User: What chemical problem does this site on a glycosyltransferase family 9 protein from Enterobacteriaceae pose for a 78-residue minibinder?

The target sequence is: MITSKNNSWLLNTDVPDFDLGEYILFCPNASTKIRSIPSRFHVEIVEELSHEFGVKVLGFNDVDHPNFFNISNISSDTLSFAGIIKHACFLYTCDSSALHLGAGFNIPTRCIFTTVKPELRSLYYTKCESIYIGNNHTAGVHCSEDDYMLEVLNKEFEEFYA

The starting binder is: SLKHYLLSFFNSFEGEEDDKGILDLFLKSIFKNTDDIDFIRDSFKTALRESEASKENKEYMEKRFNKFYEKKKEELAQ

This is the structural model for those sequences.
């Protein structure tokens, strides 16, 4: 019998533990640029997370910050990626596959949404704090690398972090 | 609930290799967590029907579900 008090649908999944200590996992990239957190804000976000939590920040991209470490070398498949998420203290991500894995392991999560409104993705994810950084121009746009749309997104992020 | 969790994932399913890997991970875990295969089937089928996934992606996910479902059903019949 599956009950509502066991919201960790992946809890019994046999995933690797790479013994990385305490860390926040930063996954700012989705499959499309319009749903990703623009790279020019990554350093600021890592700085914010460093101050908020006081632990190292790991990820799979390059961020020029002394508290950030790229661990792409150990994430070789879905199972290793899942294991890294399961053992994170906190997940900071966007509308990406990481969000759903984090929810499946019941990891405290902050998720940035730029096109899909949070209530369409994370309404039932009880440990997910969702932030919408989008507008009427980006709403419902799933696949755009159009410079105009990406600049609209950049301006929304600039206003949010101003 | 299981249905709402699956619905959220199905709405984001684009058919990429990582989506497929995550689906298998969910199916393996869900069937490991309980023997109530009728509950799992009803939750999965309802979420799939209600989801925004494309016809092709729904067919893919249903085929993967049926494989795990039939395997579990055989295990329970022993």
């Amino acid at each position: 019998m599956i009950t509502s008090k066991n919201n960790s649908w992946l809890l019994n999944t046999d995933v690797p533990d790479f013994d990385l200590g305490e860390y926040i996992l930063f996954c700012p990239n989705a499959s499309t640029k319009i749903r990703s957190i623009p790279s020019r804000f990554h350093v600021e976000i890592v700085e914010e997370l460093s101050h908020e939590f006081g632990v190292k920040v790991l990820g799979f991209n390059d961020v020029d910050h002394p508290n950030f470490f790229n661990i792409s070398n150990i994430s070789s498949d879905t199972l290793s990626f899942a294991g890294i998420i399961k053992h994170a203290c906190f997940l900071y991500t966007c509308d990406s596959s990481a969000l759903h894995l984090g929810a499946g392991f019941n990891i405290p999560t902050r998720c940035i949404f730029t096109t899909v409104k949070p209530e369409l993705r994370s309404l039932y994810y009880t440990k997910c704090e969702s932030i919408y950084i989008g507008n009427n121009h980006t709403a419902g746009v799933h696949c755009s690398e159009d410079d105009y749309m990406l600049e609209v997104l950049n301006k929304e992020f600039e206003e949010f972090y101003a | 609930s299981l249905k709402h969790y699956l619905l959220s994932f199905f709405n984001s399913f684009e058919g990429e290799e990582d989506d497929k890997g995550i689906l298998d991970l969910f199916l393996k875990s869900i069937f490991k967590n309980t023997d109530d295969i009728d509950f799992i089937r009803d939750s999965f089928k309802t979420a799939l029907r209600e989801s925004e996934a494309s016809k092709e992606n729904k067919e893919y996910m249903e085929k993967r579900f049926n494989k795990f479902y039939e395997k579990k059903k055989e295990e329970l019949a022993q």

Model: The site mixes greasy and polar surfaces across helices and loops. The target's Trp9, Leu10, Leu101 and Tyr125 offer nonpolar packing, while its Arg35, Asp95, His100 and Arg121 need polar partners if they are shielded from water. Every structure and binding effect here comes from computation rather than measurement. Each step makes one or more swaps in the binder and is compared with the template, the best design so far.

User: How does Asp18 to Gln look for binding?

Model: Promising: predicted binding improves. In the binder's second helix, Asp18 only grazes the target's Ser97. Gln18 hydrogen-bonds to that serine and lies against the target's Phe81. A longer, uncharged side chain probably suits a spot where a hydroxyl sits beside an aromatic ring. Gln18 enters the template.

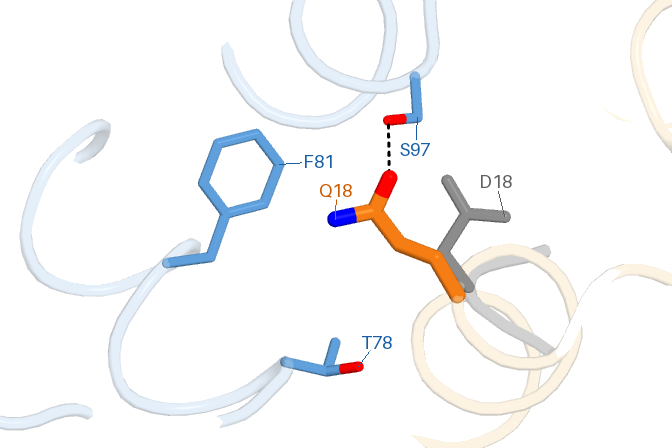
Asp18 to Gln near Thr78, Phe81 and Ser97, with the old side chain gray, the new one orange and target residues blue. Dashes in these pictures mark polar contacts in a single prediction; a bond that most other predictions lack is treated as absent in the text.

User: Say what Glu14 to Asp does to the interaction with the target.

Model: It loosens the modelled interaction. From the loop after the first helix, Glu14 hydrogen-bonds to the target's Ser31 and forms a salt bridge with its Arg35. Asp14 keeps the hydrogen bond but loses the bridge, apparently falling short in this version of the loop. The swap is set aside.

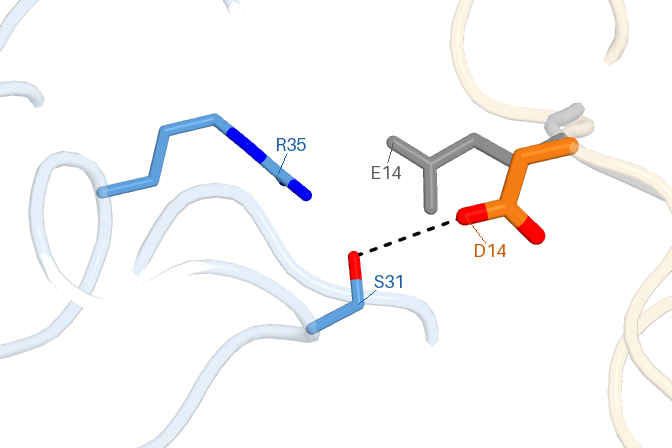
Glu14 to Asp, with the target's Ser31 and Arg35.

User: Do Glu14 to Asp, Glu16 to Asp, Ile22 to Val and Phe26 to Ile together weaken or strengthen the grip?

Model: They strengthen it in the prediction. This time Asp14 keeps both the Ser31 hydrogen bond and the Arg35 salt bridge to the target, and nearby Asp16 brushes Ser31. In the second helix, Val22 holds the target's Leu101 but leaves Ser97, while Ile26 gives up His100 and only skims Leu10. The binder's Leu25 gains packing on the target's Leu10 and Thr13, and its Ser12 bonds to the target's Asp95.

Smaller side chains may let the binder settle differently, bringing the shorter acid within reach, though no single swap can take the credit. All four join the template.

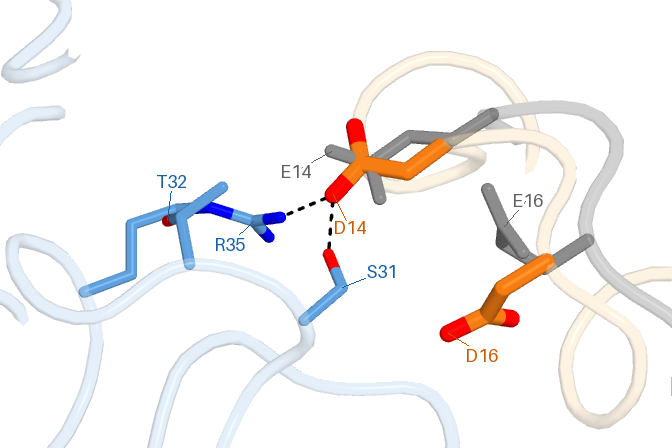
Glu14 to Asp and Glu16 to Asp, with the target's Ser31, Thr32 and Arg35.

User: How does Glu59 to Lys look?

Model: Unremarkable, with predicted binding about the same. Neither side chain makes lasting contact with the target from this position in the fourth helix, which may be why reversing the charge matters so little. The template keeps Glu59.

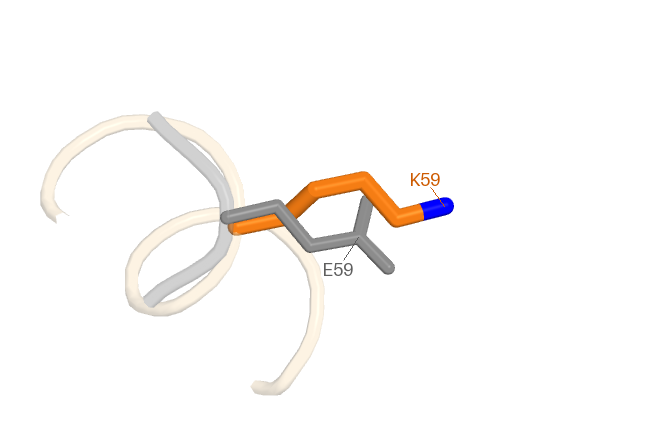
Glu59 to Lys, with no target residue close enough to draw.

User: Say what Phe9 to Tyr does to the interaction.

Model: Nothing notable; the computed interaction holds. Both rings rest on the target's His100 from the first helix, and the added hydroxyl finds no hydrogen-bond partner on the target. Extra packing elsewhere brings no clear benefit, so Phe9 stays.

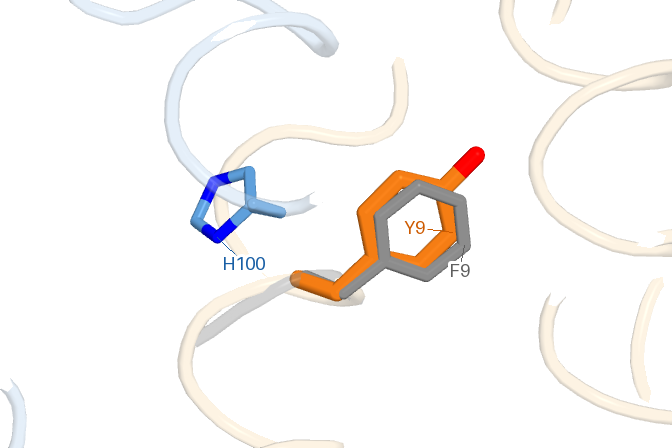
Phe9 to Tyr, with the target's His100.

User: Is the grip weaker or stronger with Tyr5 to Phe, Gln18 to Asp, Val22 to Ile and Ser29 to Val?

Model: Much weaker, by prediction. In the first helix, Tyr5 nestles among the target's Trp9, His100, Ala103, Gly104 and Tyr125 and bonds to the His100 backbone. Phe5, lacking the hydroxyl, loses that bond and the packing on His100, Ala103 and Tyr125.

In the second helix, Asp18 surrenders the target's Phe81 and Ser97, and Val29 touches its Thr13 without the serine's hydrogen bond. Ile22 regains packing on Ser97. The lost polar anchors probably add up, and the template is unchanged.

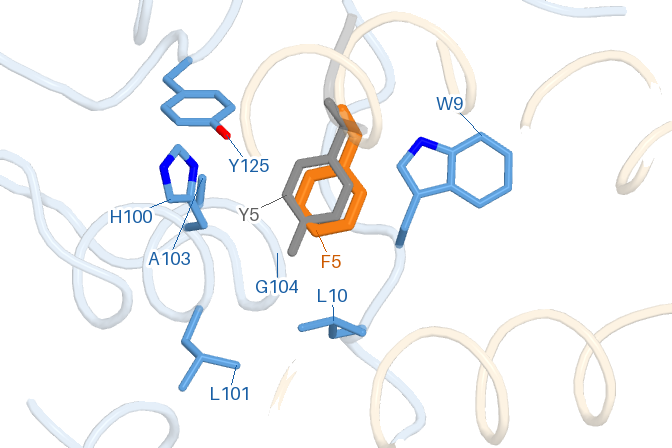
Tyr5 to Phe, with the target's Trp9, His100, Gly104 and Tyr125.

User: How does binding look with Ser1 to Asn, His4 to Gln, Tyr5 to Phe and Phe9 to Leu?

Model: Poor; predicted binding deteriorates. At the binder's tip, Asn1 makes only glancing contacts, as the serine does. Gln4 and Leu9 preserve packing on the target's Tyr124 and His100, respectively. Phe5 again lacks the bond to the His100 backbone, making it the likeliest cause, though it is not tested alone. None is kept.

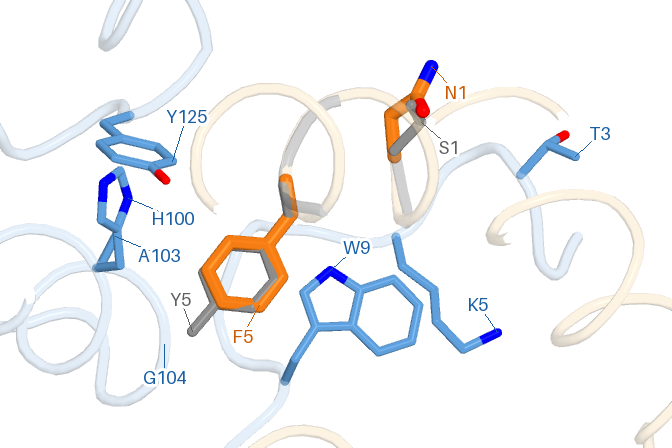
Tyr5 to Phe and Ser1 to Asn, with the target's Thr3, Trp9, His100 and Tyr125.

User: Say what Leu2 to Ala, Ser29 to Thr, Lys32 to Leu and Glu52 to Asp do to the interaction.

Model: They are predicted to loosen it. Ala2 still meets the target's Trp9, and Thr29 retains the hydrogen bond to its Thr13. However, Leu32 in the second helix cannot replace the lysine's bond to the target's Asn12 backbone, and the shorter Asp52, in a loop, loses the glutamate's salt bridge with Arg121. The binder's Ser12 also lets go of the target's Asp95 and Arg121. These polar losses plausibly explain the decline, and the template stands.

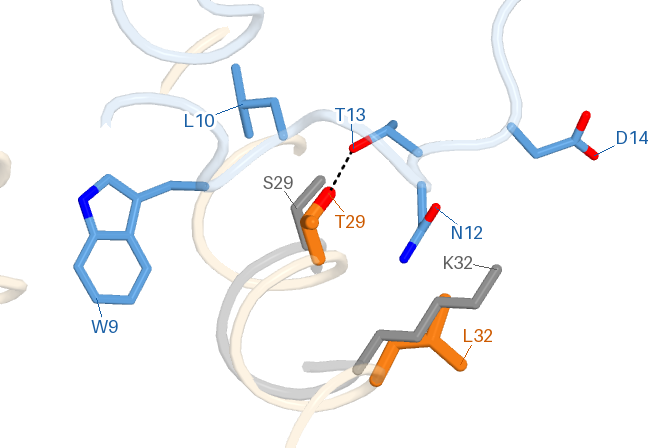
Ser29 to Thr and Lys32 to Leu, with the target's Leu10, Asn12 and Thr13.

User: Do Leu6 to Phe, Glu59 to Lys and Lys63 to Ser weaken or strengthen the grip?

Model: They strengthen the modelled grip. Position 6 is in the first helix and the others are in the fourth, and none steadily touches the target before or after. Elsewhere, the binder's Leu25, Ile26 and Ser29 gain packing on the target's Leu79, Leu10 and Thr13, respectively.

A subtle shift of the helices could be responsible, but direct contacts do not explain the gain. Lys59 alone makes little difference, which points to the other swaps or the combination. All three go into the template.

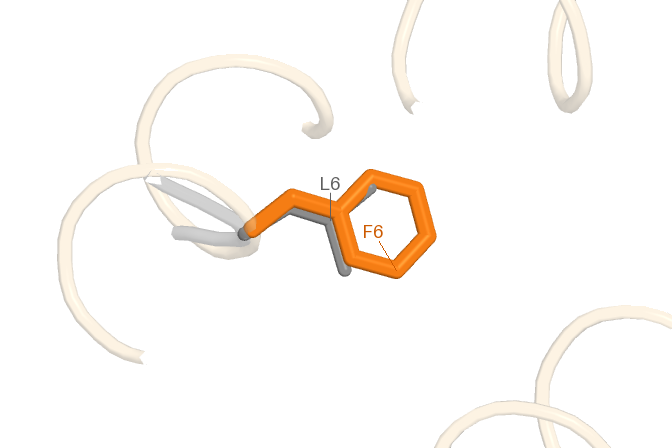
Leu6 to Phe, with no target residue near enough to show.

User: How do Tyr5 to Trp, Phe9 to Ile and Ser29 to Thr look?

Model: Unfavorable; computed binding declines. Trp5 keeps the tyrosine's contacts, including the bond to the target's His100 backbone, and adds Leu10. Ile9 still touches His100, while Thr29 packs against the target's Thr13 but here loses the hydrogen bond.

The binder's Leu25 and Ile26 both come away from the target's Leu10, perhaps crowded by the larger ring. Keeping the backbone bond is evidently not enough in this combination, so the swaps are dropped.

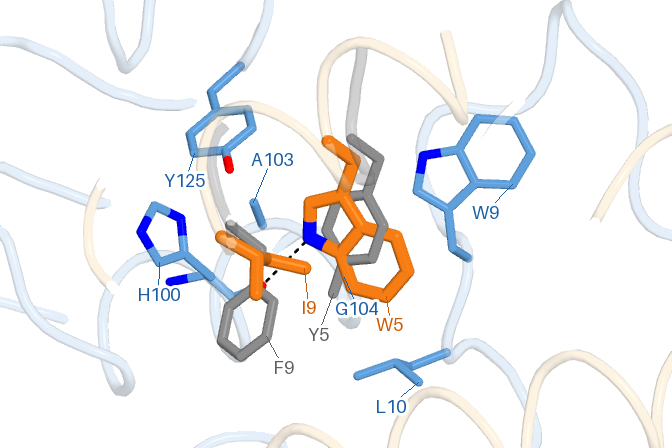
Tyr5 to Trp and Phe9 to Ile, with the target's Trp9, Leu10 and His100.

User: Say what Ser54 to Thr does to the interaction.

Model: Very little; the predicted interaction holds. Neither residue engages the target from this loop, so the extra methyl group presumably has nothing to gain or disturb. Ser54 remains.

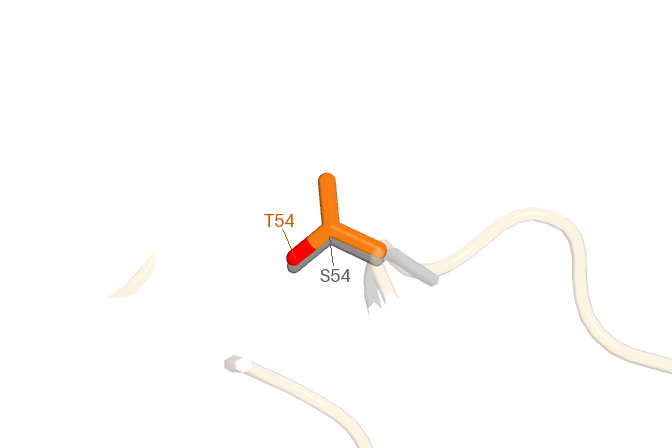
Ser54 to Thr, with no target residue in drawing range.

User: Do Ser8 to Lys, Phe13 to Ile and Asp19 to Pro weaken or strengthen the grip?

Model: They weaken it greatly in the model. Ser8, in the first helix, bonds to the target's Arg121 backbone and lies against its Tyr125. Lys8 trades that bond for others with His100 and Leu123, and places a long, positive side chain beside Arg121.

Loop position 13 stays clear of the target, and Pro19 merely brushes its Thr78, although proline could disturb the second helix. The binder's His4 and Gln18 lose packing on the target's Tyr124 and Phe81, suggesting a wider shift. Nothing is carried forward.

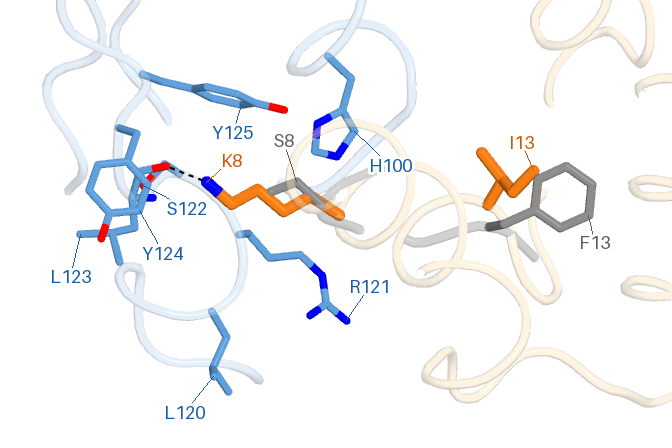
Ser8 to Lys and Phe13 to Ile, with the target's His100, Arg121, Leu123 and Tyr125.

User: How does binding look with Asn11 to Asp, Ser12 to Val, Leu25 to Ile and Phe39 to Asn?

Model: Very poor; predicted binding falls sharply. At the end of the first helix, Ser12 hydrogen-bonds to the target's Asp95, His100 and Arg121. Val12 loses those bonds and presses a nonpolar group against the charged Arg35 and Asp95, probably a costly mismatch. Asp11 gains a salt bridge with Arg121 but loses the backbone bond to it.

Ile25 retains the target's Thr78 and Leu79 while releasing Leu10 and Thr13. Position 39 has no steady contact either way, though losing its ring might loosen the binder's fold. The template stays as it is.

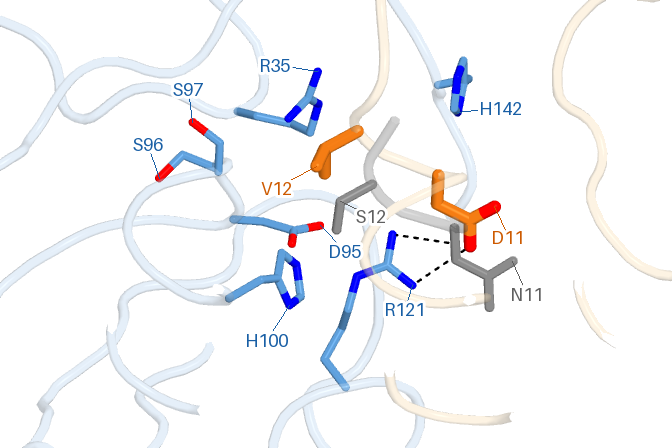
Ser12 to Val and Asn11 to Asp, with the target's Arg35, Asp95, His100 and Arg121.

User: Say what Ser1 to Tyr, Ser8 to Leu, Asp16 to Arg and Asp19 to His do to the interaction.

Model: They loosen the computed interaction severely, despite new contacts. Tyr1 reaches the target's Ser4, Lys5 and Tyr124, Arg16 bonds to its Ser31 backbone, and His19 rests on its Ser97. But Leu8 cannot make the serine's bond to the target's Arg121 backbone, and the binder's Asn11 and Ser12 lose their bonds to that arginine too. As with lysine, bulk at position 8 may upset a close polar fit. These swaps are left out.

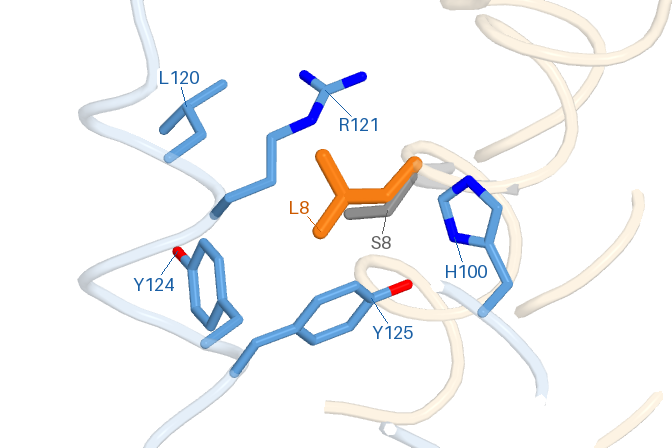
Ser8 to Leu, with the target's His100, Arg121 and Tyr125.

User: Is the grip weaker or stronger with Tyr5 to Lys, Thr46 to Ser and Glu74 to Ala?

Model: It is predicted to be far weaker. Lys5 still touches the target's Trp9 and Tyr125, but abandons Gly104 and the His100 backbone, bonding to the Asn7 backbone instead. A flexible, charged chain seems a poor substitute for the ring. Positions 46 and 74, in the third and fourth helices, have no steady target contact before or after, so suspicion falls mainly on Lys5. The template is retained.

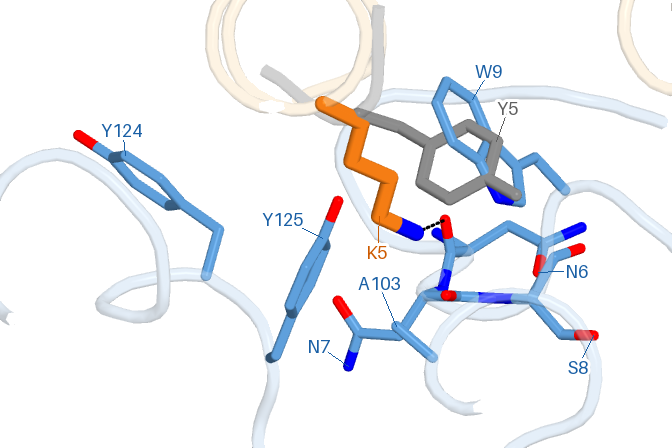
Tyr5 to Lys, with the target's Asn7, Trp9 and Tyr125.

User: How does Arg49 to Glu look?

Model: Very poor: predicted binding is far worse, and the complex can no longer be modelled with confidence. Arg49, in the third helix, has no lasting contact with the target, so the contacts offer no explanation. Reversing its charge might unsettle the binder itself, but that is conjecture. Arg49 stays.

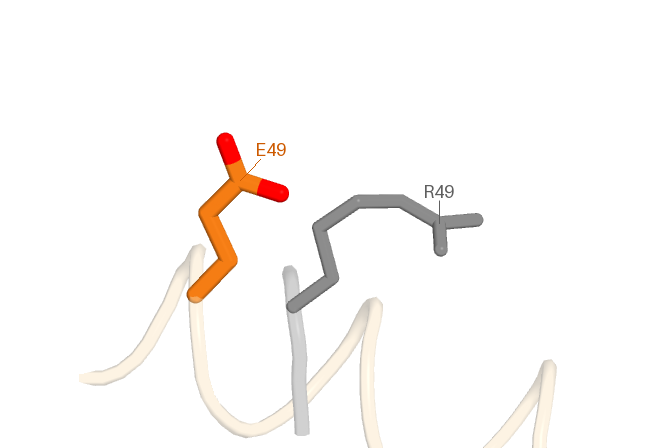
Arg49 to Glu, with no target residue close enough to display.

User: Which design comes out best, and what does this target want from a binder?

Model: The best carries Phe6, Asp14, Asp16, Gln18, Val22, Ile26, Lys59 and Ser63. It is predicted to bind far better than the starting design, with a confidently modelled interface.

Its sequence is: SLKHYFLSFFNSFDGDEQDKGVLDLILKSIFKNTDDIDFIRDSFKTALRESEASKENKKYMESRFNKFYEKKKEELAQ

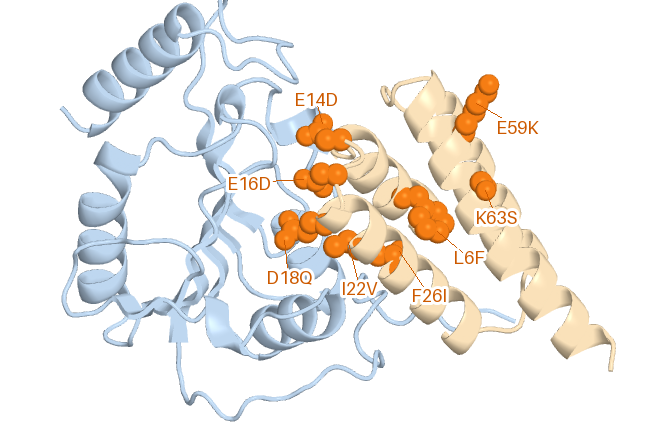
The final complex, with the target pale blue, the binder pale orange and side chains that differ from the start as orange spheres.

The predictions favor a first helix with Tyr5 packed by the target's Trp9 and bonded to its His100 backbone, Phe or Tyr at position 9 against His100, and small hydroxyl side chains at 8 and 12 facing the polar patch around Arg121. In the loops, they favor an acid at 14 that reaches the target's Arg35, and Glu52 for its Arg121. The second helix does best with Gln18 by the target's Phe81 and Ser97, aliphatic residues at 22, 25 and 26 covering its leucines, and Ser29 bonding to its Thr13.

They argue against replacing Tyr5, enlarging Ser8 or making position 12 nonpolar, although each of those lessons comes from combined swaps. They also warn against shortening the acid at 14 on its own, and against reversing the charge of Arg49, even though it makes no steady contact with the target.